# Side-chain edits in a minibinder against a Fusobacterium DNA-binding protein

The target was a DNA-binding protein from Fusobacterium, or possibly one domain of it.

Target sequence: MNKKELAKLYSTVSQGKISQKAALEEINIFTQTLQEALCKYNSVSFINIGVFEILERKPRLVSNPSTREIMKIYPKKVVRFRASKNIIKQKSI

Starting binder sequence: SIYLKEMEESIKESEILIKELPKKALKNPKKRKKIFKKIRMAGMYVLAYQEIYEMVKDEDEEYQKSAAKALKEIYKVLKKIAAQ

In silico complex, binder last:
């Protein structure tokens, strides 16, 4: 699903109260905000949805039991998502 | 890699769920406002999936594996939203 298809869906469900142009603008702003947050802060939080995190660990030295050589395990990036519990309680007061 | 294919599958499954939500709104006019909010939330997830996929597609397999896991967790959230 591309941004134009999603914008059309927003407009259709709103019964035309949100134009496709306005929906596409909202989607573009969201996408730009998401990219910036991941790039600068390694984390983005969506109210009532969840949190995306990019985690990085330092290299460590481990012994390879097969070769008895010391190996350096380089830092890796991982993505973690934690869902918001509020999604289950969308009807909460 | 196999993890990229898993992410593509999660994206496709999530798109199917989002396309089905408007059909529920048409059948129940009293719930249309609530379903519209669900569609906007679910749309943000699909956009985030696509950004995460693009972020990891040329990266190492361990990074791709963690991203595939994250997309599966988000899909579980979308299923709960669609079921409400």
């Amino acid at each position: 699903m591309n941004k134009k298809e999603l914008a059309k869906l927003y407009s259709t469900v709103s019964q035309g109260k949100i134009s496709q142009k306005a929906a596409l603008e909202e989607i573009n702003i969201f996408t730009q905000t998401l990219q910036e947050a991941l790039c600068k802060y390694n984390s983005v939080s969506f109210i009532n949805i969840g949190v995306f995190e990019i985690l990085e660990r330092k290299p460590r030295l481990v012994s390879n039991p097969s070769t008895r050589e010391i190996m350096k395990i380089y830092p890796k990036k991982v993505v973690r998502f934690r869902a918001s519990k509020n999604i289950i309680k969308q009807k909460s007061i | 890699s196999i993890y990229l294919k898993e992410m593509e599958e999660s994206i496709k499954e999530s798109e199917i769920l989002i396309k089905e939500l408007p059909k529920k709104a048409l059948k129940n006019p009293k719930k249309r406002k609530k379903i519209f909010k669900k569609i906007r939330m679910a749309g943000m997830y699909v956009l985030a999936y696509q950004e995460i996929y693009e972020m990891v597609k040329d990266e190492d397999e361990e990074y791709q594996k963690s991203a595939a896991k994250a997309l599966k967790e988000i899909y579980k959230v979308l299923k709960k939203i669609a079921a409400q």

All structures and changes in binding described here were predicted by computation, and none was measured.

## Helices 2 and 3 at the target surface

Trial 1 made the edit A70Y in the binder's third helix, and computed binding went down sharply. Ala70 had made only light contact with the target's Val79 and Phe81, both in a strand. With tyrosine in its place, the complex could not be modelled reliably. The large ring and its polar hydroxyl may have been hard to accommodate in these hydrophobic surroundings. The starting design remained the parent sequence, on which the next edit was made.

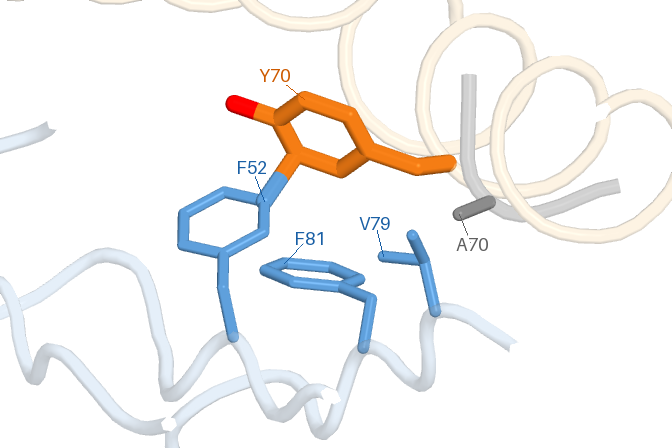
The A70Y edit beside target Phe52, Val79 and Phe81, with the old side chain in gray, the new one in orange and target residues in blue. Only one of the repeated predictions is pictured each time, with dashes for its possible hydrogen bonds; the text follows the consensus of the predictions, so the two can differ.

In trial 2, R40N in helix 2 sent computed binding down. Arg40 had rested against the target's Tyr10, made a backbone hydrogen bond to it, and formed a salt bridge with target Glu26. The variant gave no dependable structure, but asparagine is short and neutral, so loss of the charge pair is a plausible cause. Arginine was retained.

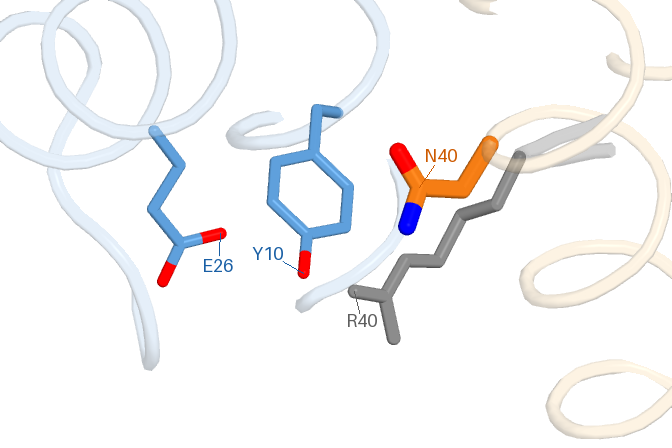
The R40N edit with target Tyr10 and Glu26.

Trial 3, E73L in helix 3, left computed binding about where it was. Glu73 had only grazed the target's Phe81, whereas leucine settled against the ring. Although leucine is chemically suited to an aromatic neighbour, the fuller contact brought no evident benefit, and the edit was dropped.

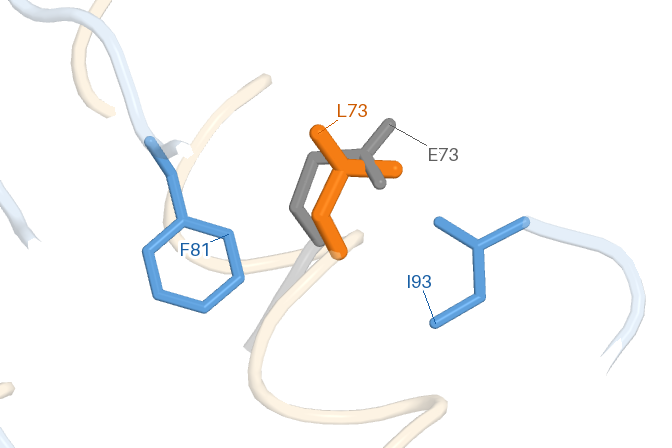
The E73L edit with target Phe81 and Ile93.

Trial 4 changed the next residue, I74S, and computed binding went up by a wide margin. Both isoleucine and serine lay against the target's Phe52 and Phe81, so the differences appeared elsewhere. The binder's Ala48 now met target Leu34, while its Tyr49 and Ala70 reached target Phe52. Trading a hydrophobic side chain for a small polar one often costs binding, but here the bulky, branched isoleucine may have kept helices 2 and 3 from seating closely. This variant became the parent sequence.

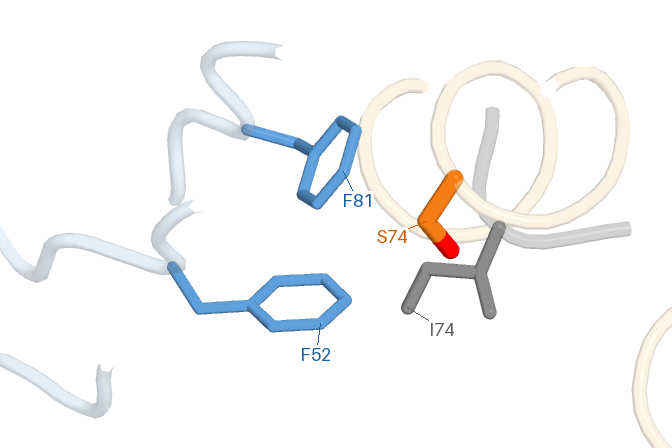
The I74S edit with target Phe52 and Phe81.

With S66E, earlier in helix 3, computed binding went down in trial 5. Ser66 had touched the target's Val78 and Val79 and hydrogen-bonded to the backbone of Val79. Glutamate kept only the Val78 contact. A short hydroxyl side chain can pair with the exposed backbone of a strand at close range, a role that the longer carboxylate probably could not fill. A new salt bridge between binder Glu62 and target Arg57 did not compensate, and Ser66 stayed.

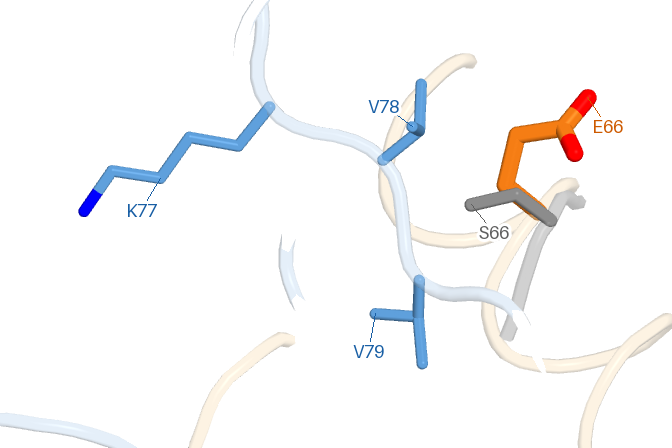
The S66E edit with target Lys77, Val78 and Val79.

## Around the target's N-terminal helices

Trial 6 introduced I18S in helix 1, and computed binding went down. Ile18 had nestled against the target's Leu9, while serine only brushed Leu9 and Met1. The binder's Ile39 also lost contact with target Tyr10. The substitution that had helped at position 74 thus seemed to remove useful hydrophobic bulk here, and it was not kept.

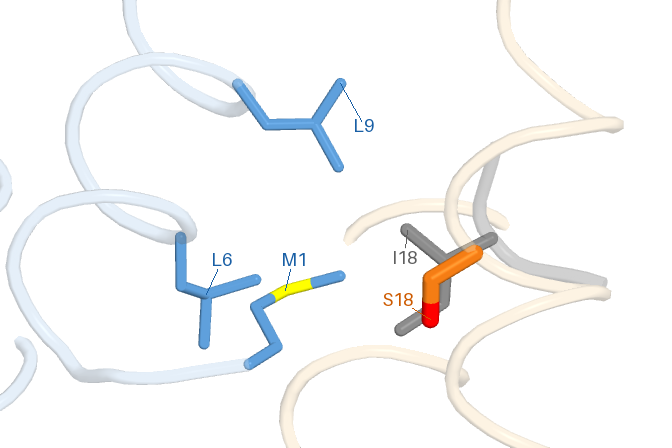
The I18S edit with target Met1, Leu6 and Leu9.

R40K, in trial 7, made no appreciable difference to computed binding. Lysine preserved arginine's salt bridge with the target's Glu26 and added contact with target Tyr10, including a backbone hydrogen bond. Elsewhere, binder Ala70 lost touch with target Arg80. Taken with the asparagine result, this suggested that a long, positively charged side chain was what mattered at position 40. The parent sequence was unchanged.

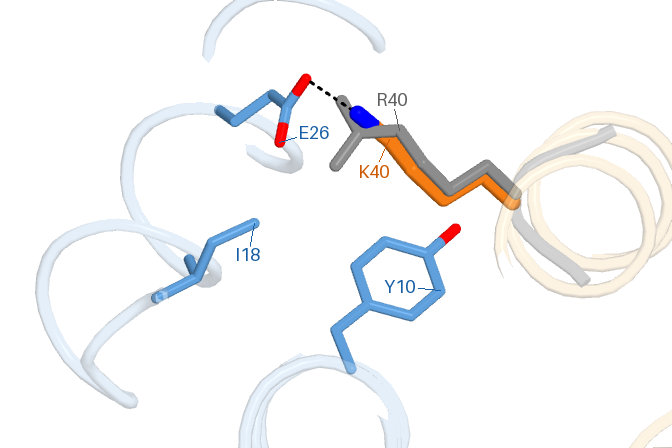
The R40K edit with target Tyr10, Ile18 and Glu26.

In trial 8, the helix 1 edit P22A moved computed binding up. Proline had contacted the target's Val13, whereas alanine lay against Leu9, and the binder's Arg32 gained a hydrogen bond to target Gln15. Proline lacks the amide hydrogen used in helical hydrogen bonding, so alanine may have allowed a more regular helix and a better fit. Ala22 was carried forward alongside Ser74.

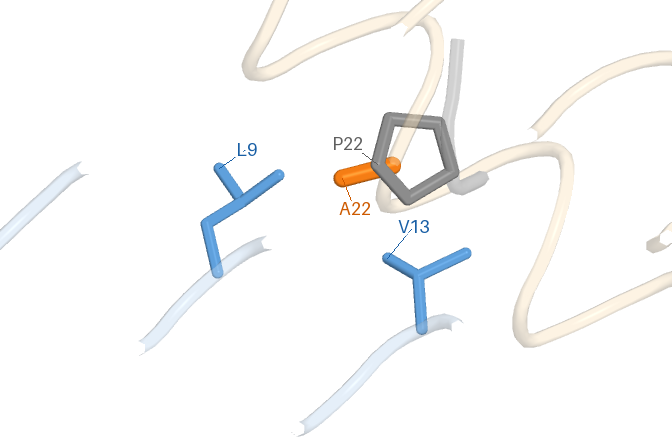
The P22A edit with target Leu9 and Val13.

Trial 9 placed I39M in helix 2, and computed binding held steady. Methionine kept isoleucine's contacts with the target's Tyr10 and Val13 and extended to Leu9. Binder Leu26 also reached target Val13, but binder Ile18 lost its hold on Leu9. The hydrophobic contacts appeared to have been redistributed without net gain, and Ile39 remained.

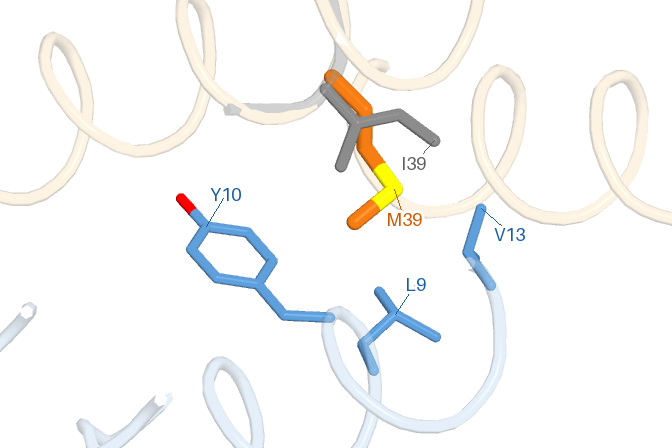
The I39M edit with target Leu9, Tyr10 and Val13.

## The target's hydrophobic strands and its Glu26 site

After M41I in trial 10, computed binding was much the same. Either side chain at this helix 2 position lay against the target's Ile49, and the variant added a contact between binder Tyr45 and target Phe52. One medium-sized hydrophobic residue apparently served as well as the other, so the parent sequence kept methionine.

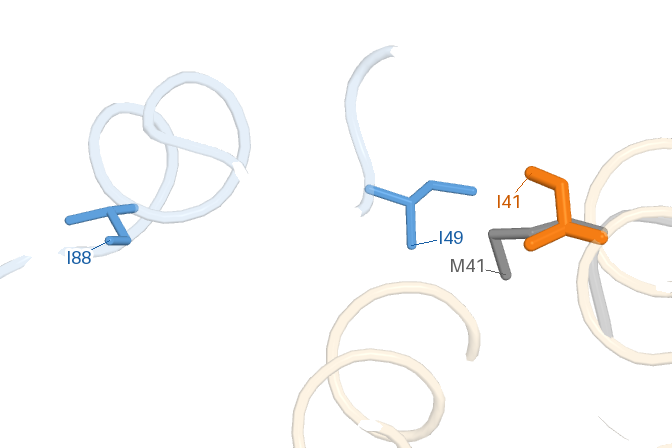
The M41I edit with target Ile49 and Ile88.

Trial 11, L71Y in helix 3, brought computed binding down. Leucine and tyrosine each made only glancing contact with the target's Phe52, so the interface contacts did not explain the loss. The larger ring may have disturbed packing among the binder's own helices. The edit was discarded.

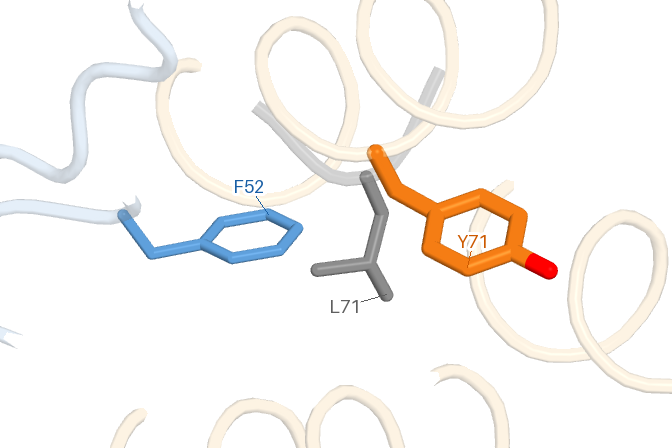
The L71Y edit with target Phe52.

Trial 12 applied R40K to the parent sequence that now contained Ala22, and computed binding stayed level. Arginine and lysine both leaned on the target's Tyr10 and paired with its Glu26. Each has an aliphatic stem that can lie along a ring and a charged tip that can meet a carboxylate, which probably made them interchangeable. Arg40 was kept.

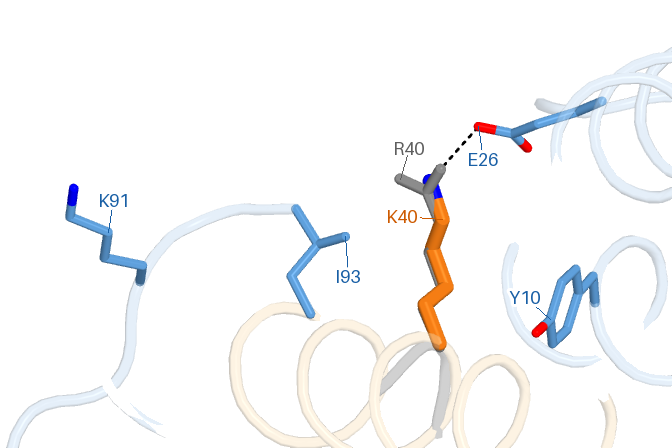
The R40K edit with target Tyr10, Glu26, Lys91 and Ile93.

When trial 13 introduced Y45M in helix 2, computed binding went up. Tyr45 had contacted only the target's Ile49. Methionine kept that contact and also reached target Phe46 and Phe52, while the binder's Val77 came against Ile49. A flexible, nonpolar side chain could plausibly follow the contours of this aromatic patch better than a rigid ring with a hydroxyl. Met45 joined Ala22 and Ser74 in the parent sequence.

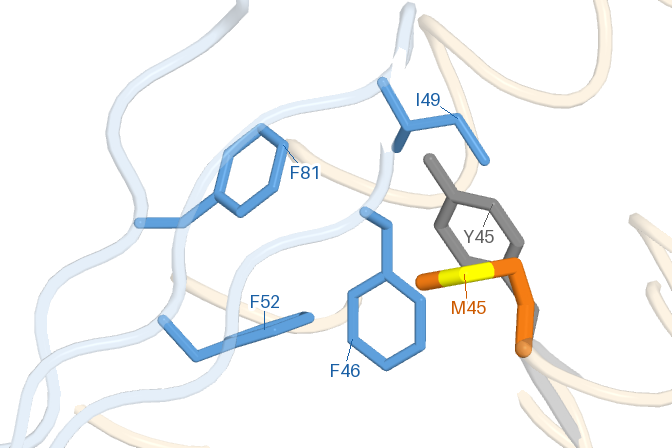
The Y45M edit with target Phe46, Ile49, Phe52 and Phe81.

## Charged positions in the loop and helix 2

Trial 14 made D60P in the loop between helices 2 and 3, with no real change in computed binding. Asp60 had scarcely reached the target's Lys76, and proline made no consistent target contact. A close approach of like charges, binder Lys33 and target Lys17, also disappeared without evident benefit. Position 60 seemed to contribute little to the interface, and the edit was set aside.

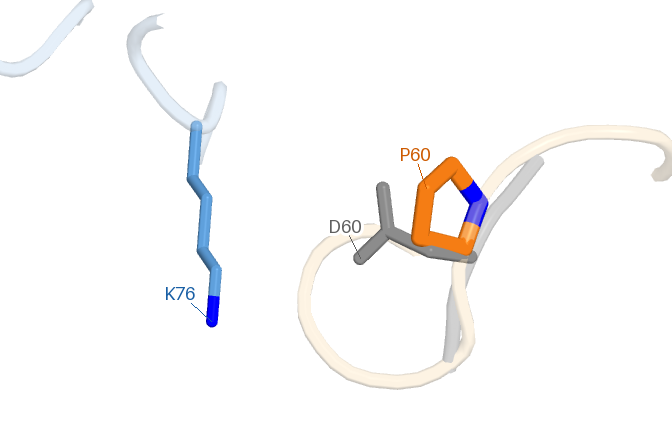
The D60P edit with target Lys76.

In trial 15, R40K was made in the presence of Met45, and computed binding again went neither up nor down. Lysine reproduced arginine's contact with target Tyr10 and its salt bridge with target Glu26. The equivalence of the two residues had therefore survived a change farther along the same helix. The parent sequence still carried arginine.

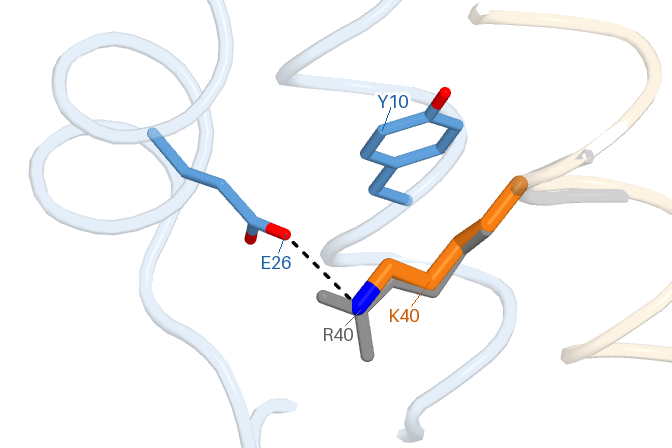
The R40K edit beside target Tyr10 and Glu26.

## In and around the helix 2 and helix 3 contact face

L71Q, the edit in trial 16, left computed binding essentially unchanged. Like leucine, glutamine only skimmed the target's Phe52. Because this polar residue was tolerated, the earlier loss with tyrosine was more likely a matter of size or rigidity than of polarity. Leu71 stayed in place.

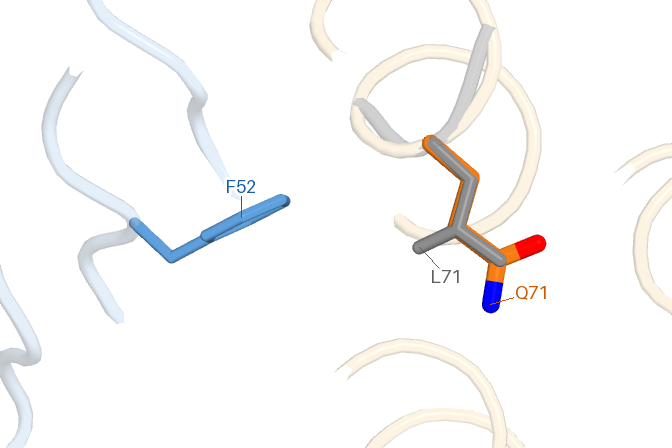
The L71Q edit with target Phe52.

Trial 17 enlarged a helix 2 side chain through A42L, and computed binding hardly moved. Neither alanine nor leucine made a lasting contact with the target, although binder Val77 gained one with target Ile87. The added bulk apparently lay outside the binding surface, and the edit was not adopted.

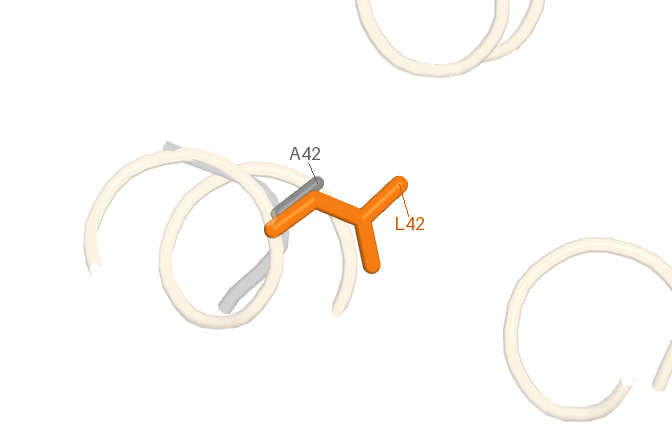
The A42L edit, with no target residue close enough to be drawn.

In trial 18, A70F gave about the same computed binding as the parent sequence. Ala70 had touched the target's Phe52 and Val79, and phenylalanine added Phe46 and Phe81. Binder Leu47, Glu62 and Tyr63 also gained contacts with target Thr31, Val78 and Ile54, respectively. However, binder Met45 and Tyr49 lost target Phe52, and binder Ala48 lost target Leu34, so gains and losses may have cancelled. Alanine was retained.

An aromatic ring could therefore fit at position 70. The steep drop with tyrosine might have reflected its hydroxyl or the earlier surroundings, which included the binder's Ile74 and Tyr45. The trials did not separate these possibilities.

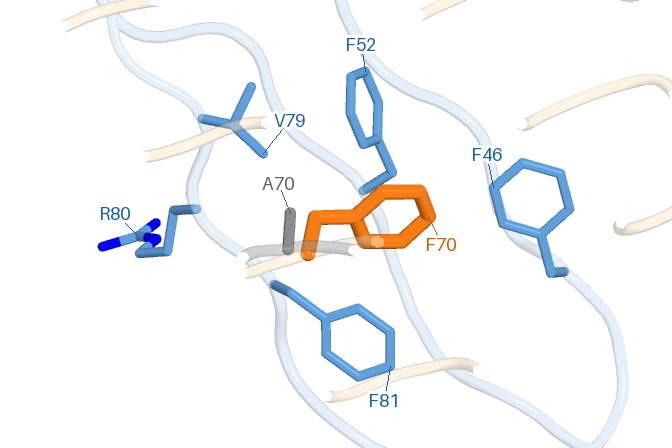
The A70F edit with target Phe46, Phe52, Val79, Arg80 and Phe81.

## The interface as a whole

The best design of the series carried P22A/Y45M/I74S. Its computed binding was far above that of the starting design, and its interface was predicted with confidence.

Final binder sequence: SIYLKEMEESIKESEILIKELAKKALKNPKKRKKIFKKIRMAGMMVLAYQEIYEMVKDEDEEYQKSAAKALKESYKVLKKIAAQ

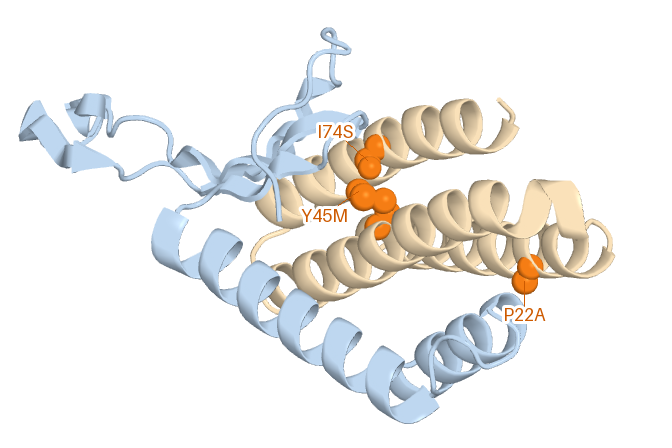
The final complex, with the target in pale blue, the binder in pale orange and the side chains that differ from the start as orange spheres.

The predictions favored a binder that fitted closely over the target's hydrophobic patch of Phe46, Ile49, Phe52 and Phe81. Flexible methionine suited binder position 45, small serine suited position 74, and either methionine or isoleucine served at 41. Alanine was sufficient at 70. Along the target's strand, the preferred residue at binder position 66 was serine, which hydrogen-bonded to the backbone of target Val79.

Against the target's helices, the predictions favored hydrophobic isoleucine at binder position 18 and helix-forming alanine at 22, both beside target Leu9. Position 40 called for arginine or lysine to pair with target Glu26. The binder's Phe36, Met44 and Leu47 supplied further hydrophobic contact, and its Glu15, Gln50 and Glu51 supplied hydrogen bonds, although no trial tested these residues.

The changes to avoid, according to the predictions, were a short neutral residue at binder position 40, a small polar one at 18, glutamate at 66, and tyrosine at 71 or, at least in the starting design, at 70. Extra hydrophobic contact alone did not reliably raise computed binding. The favored side chains were those that also appeared to let other binder residues settle onto the target.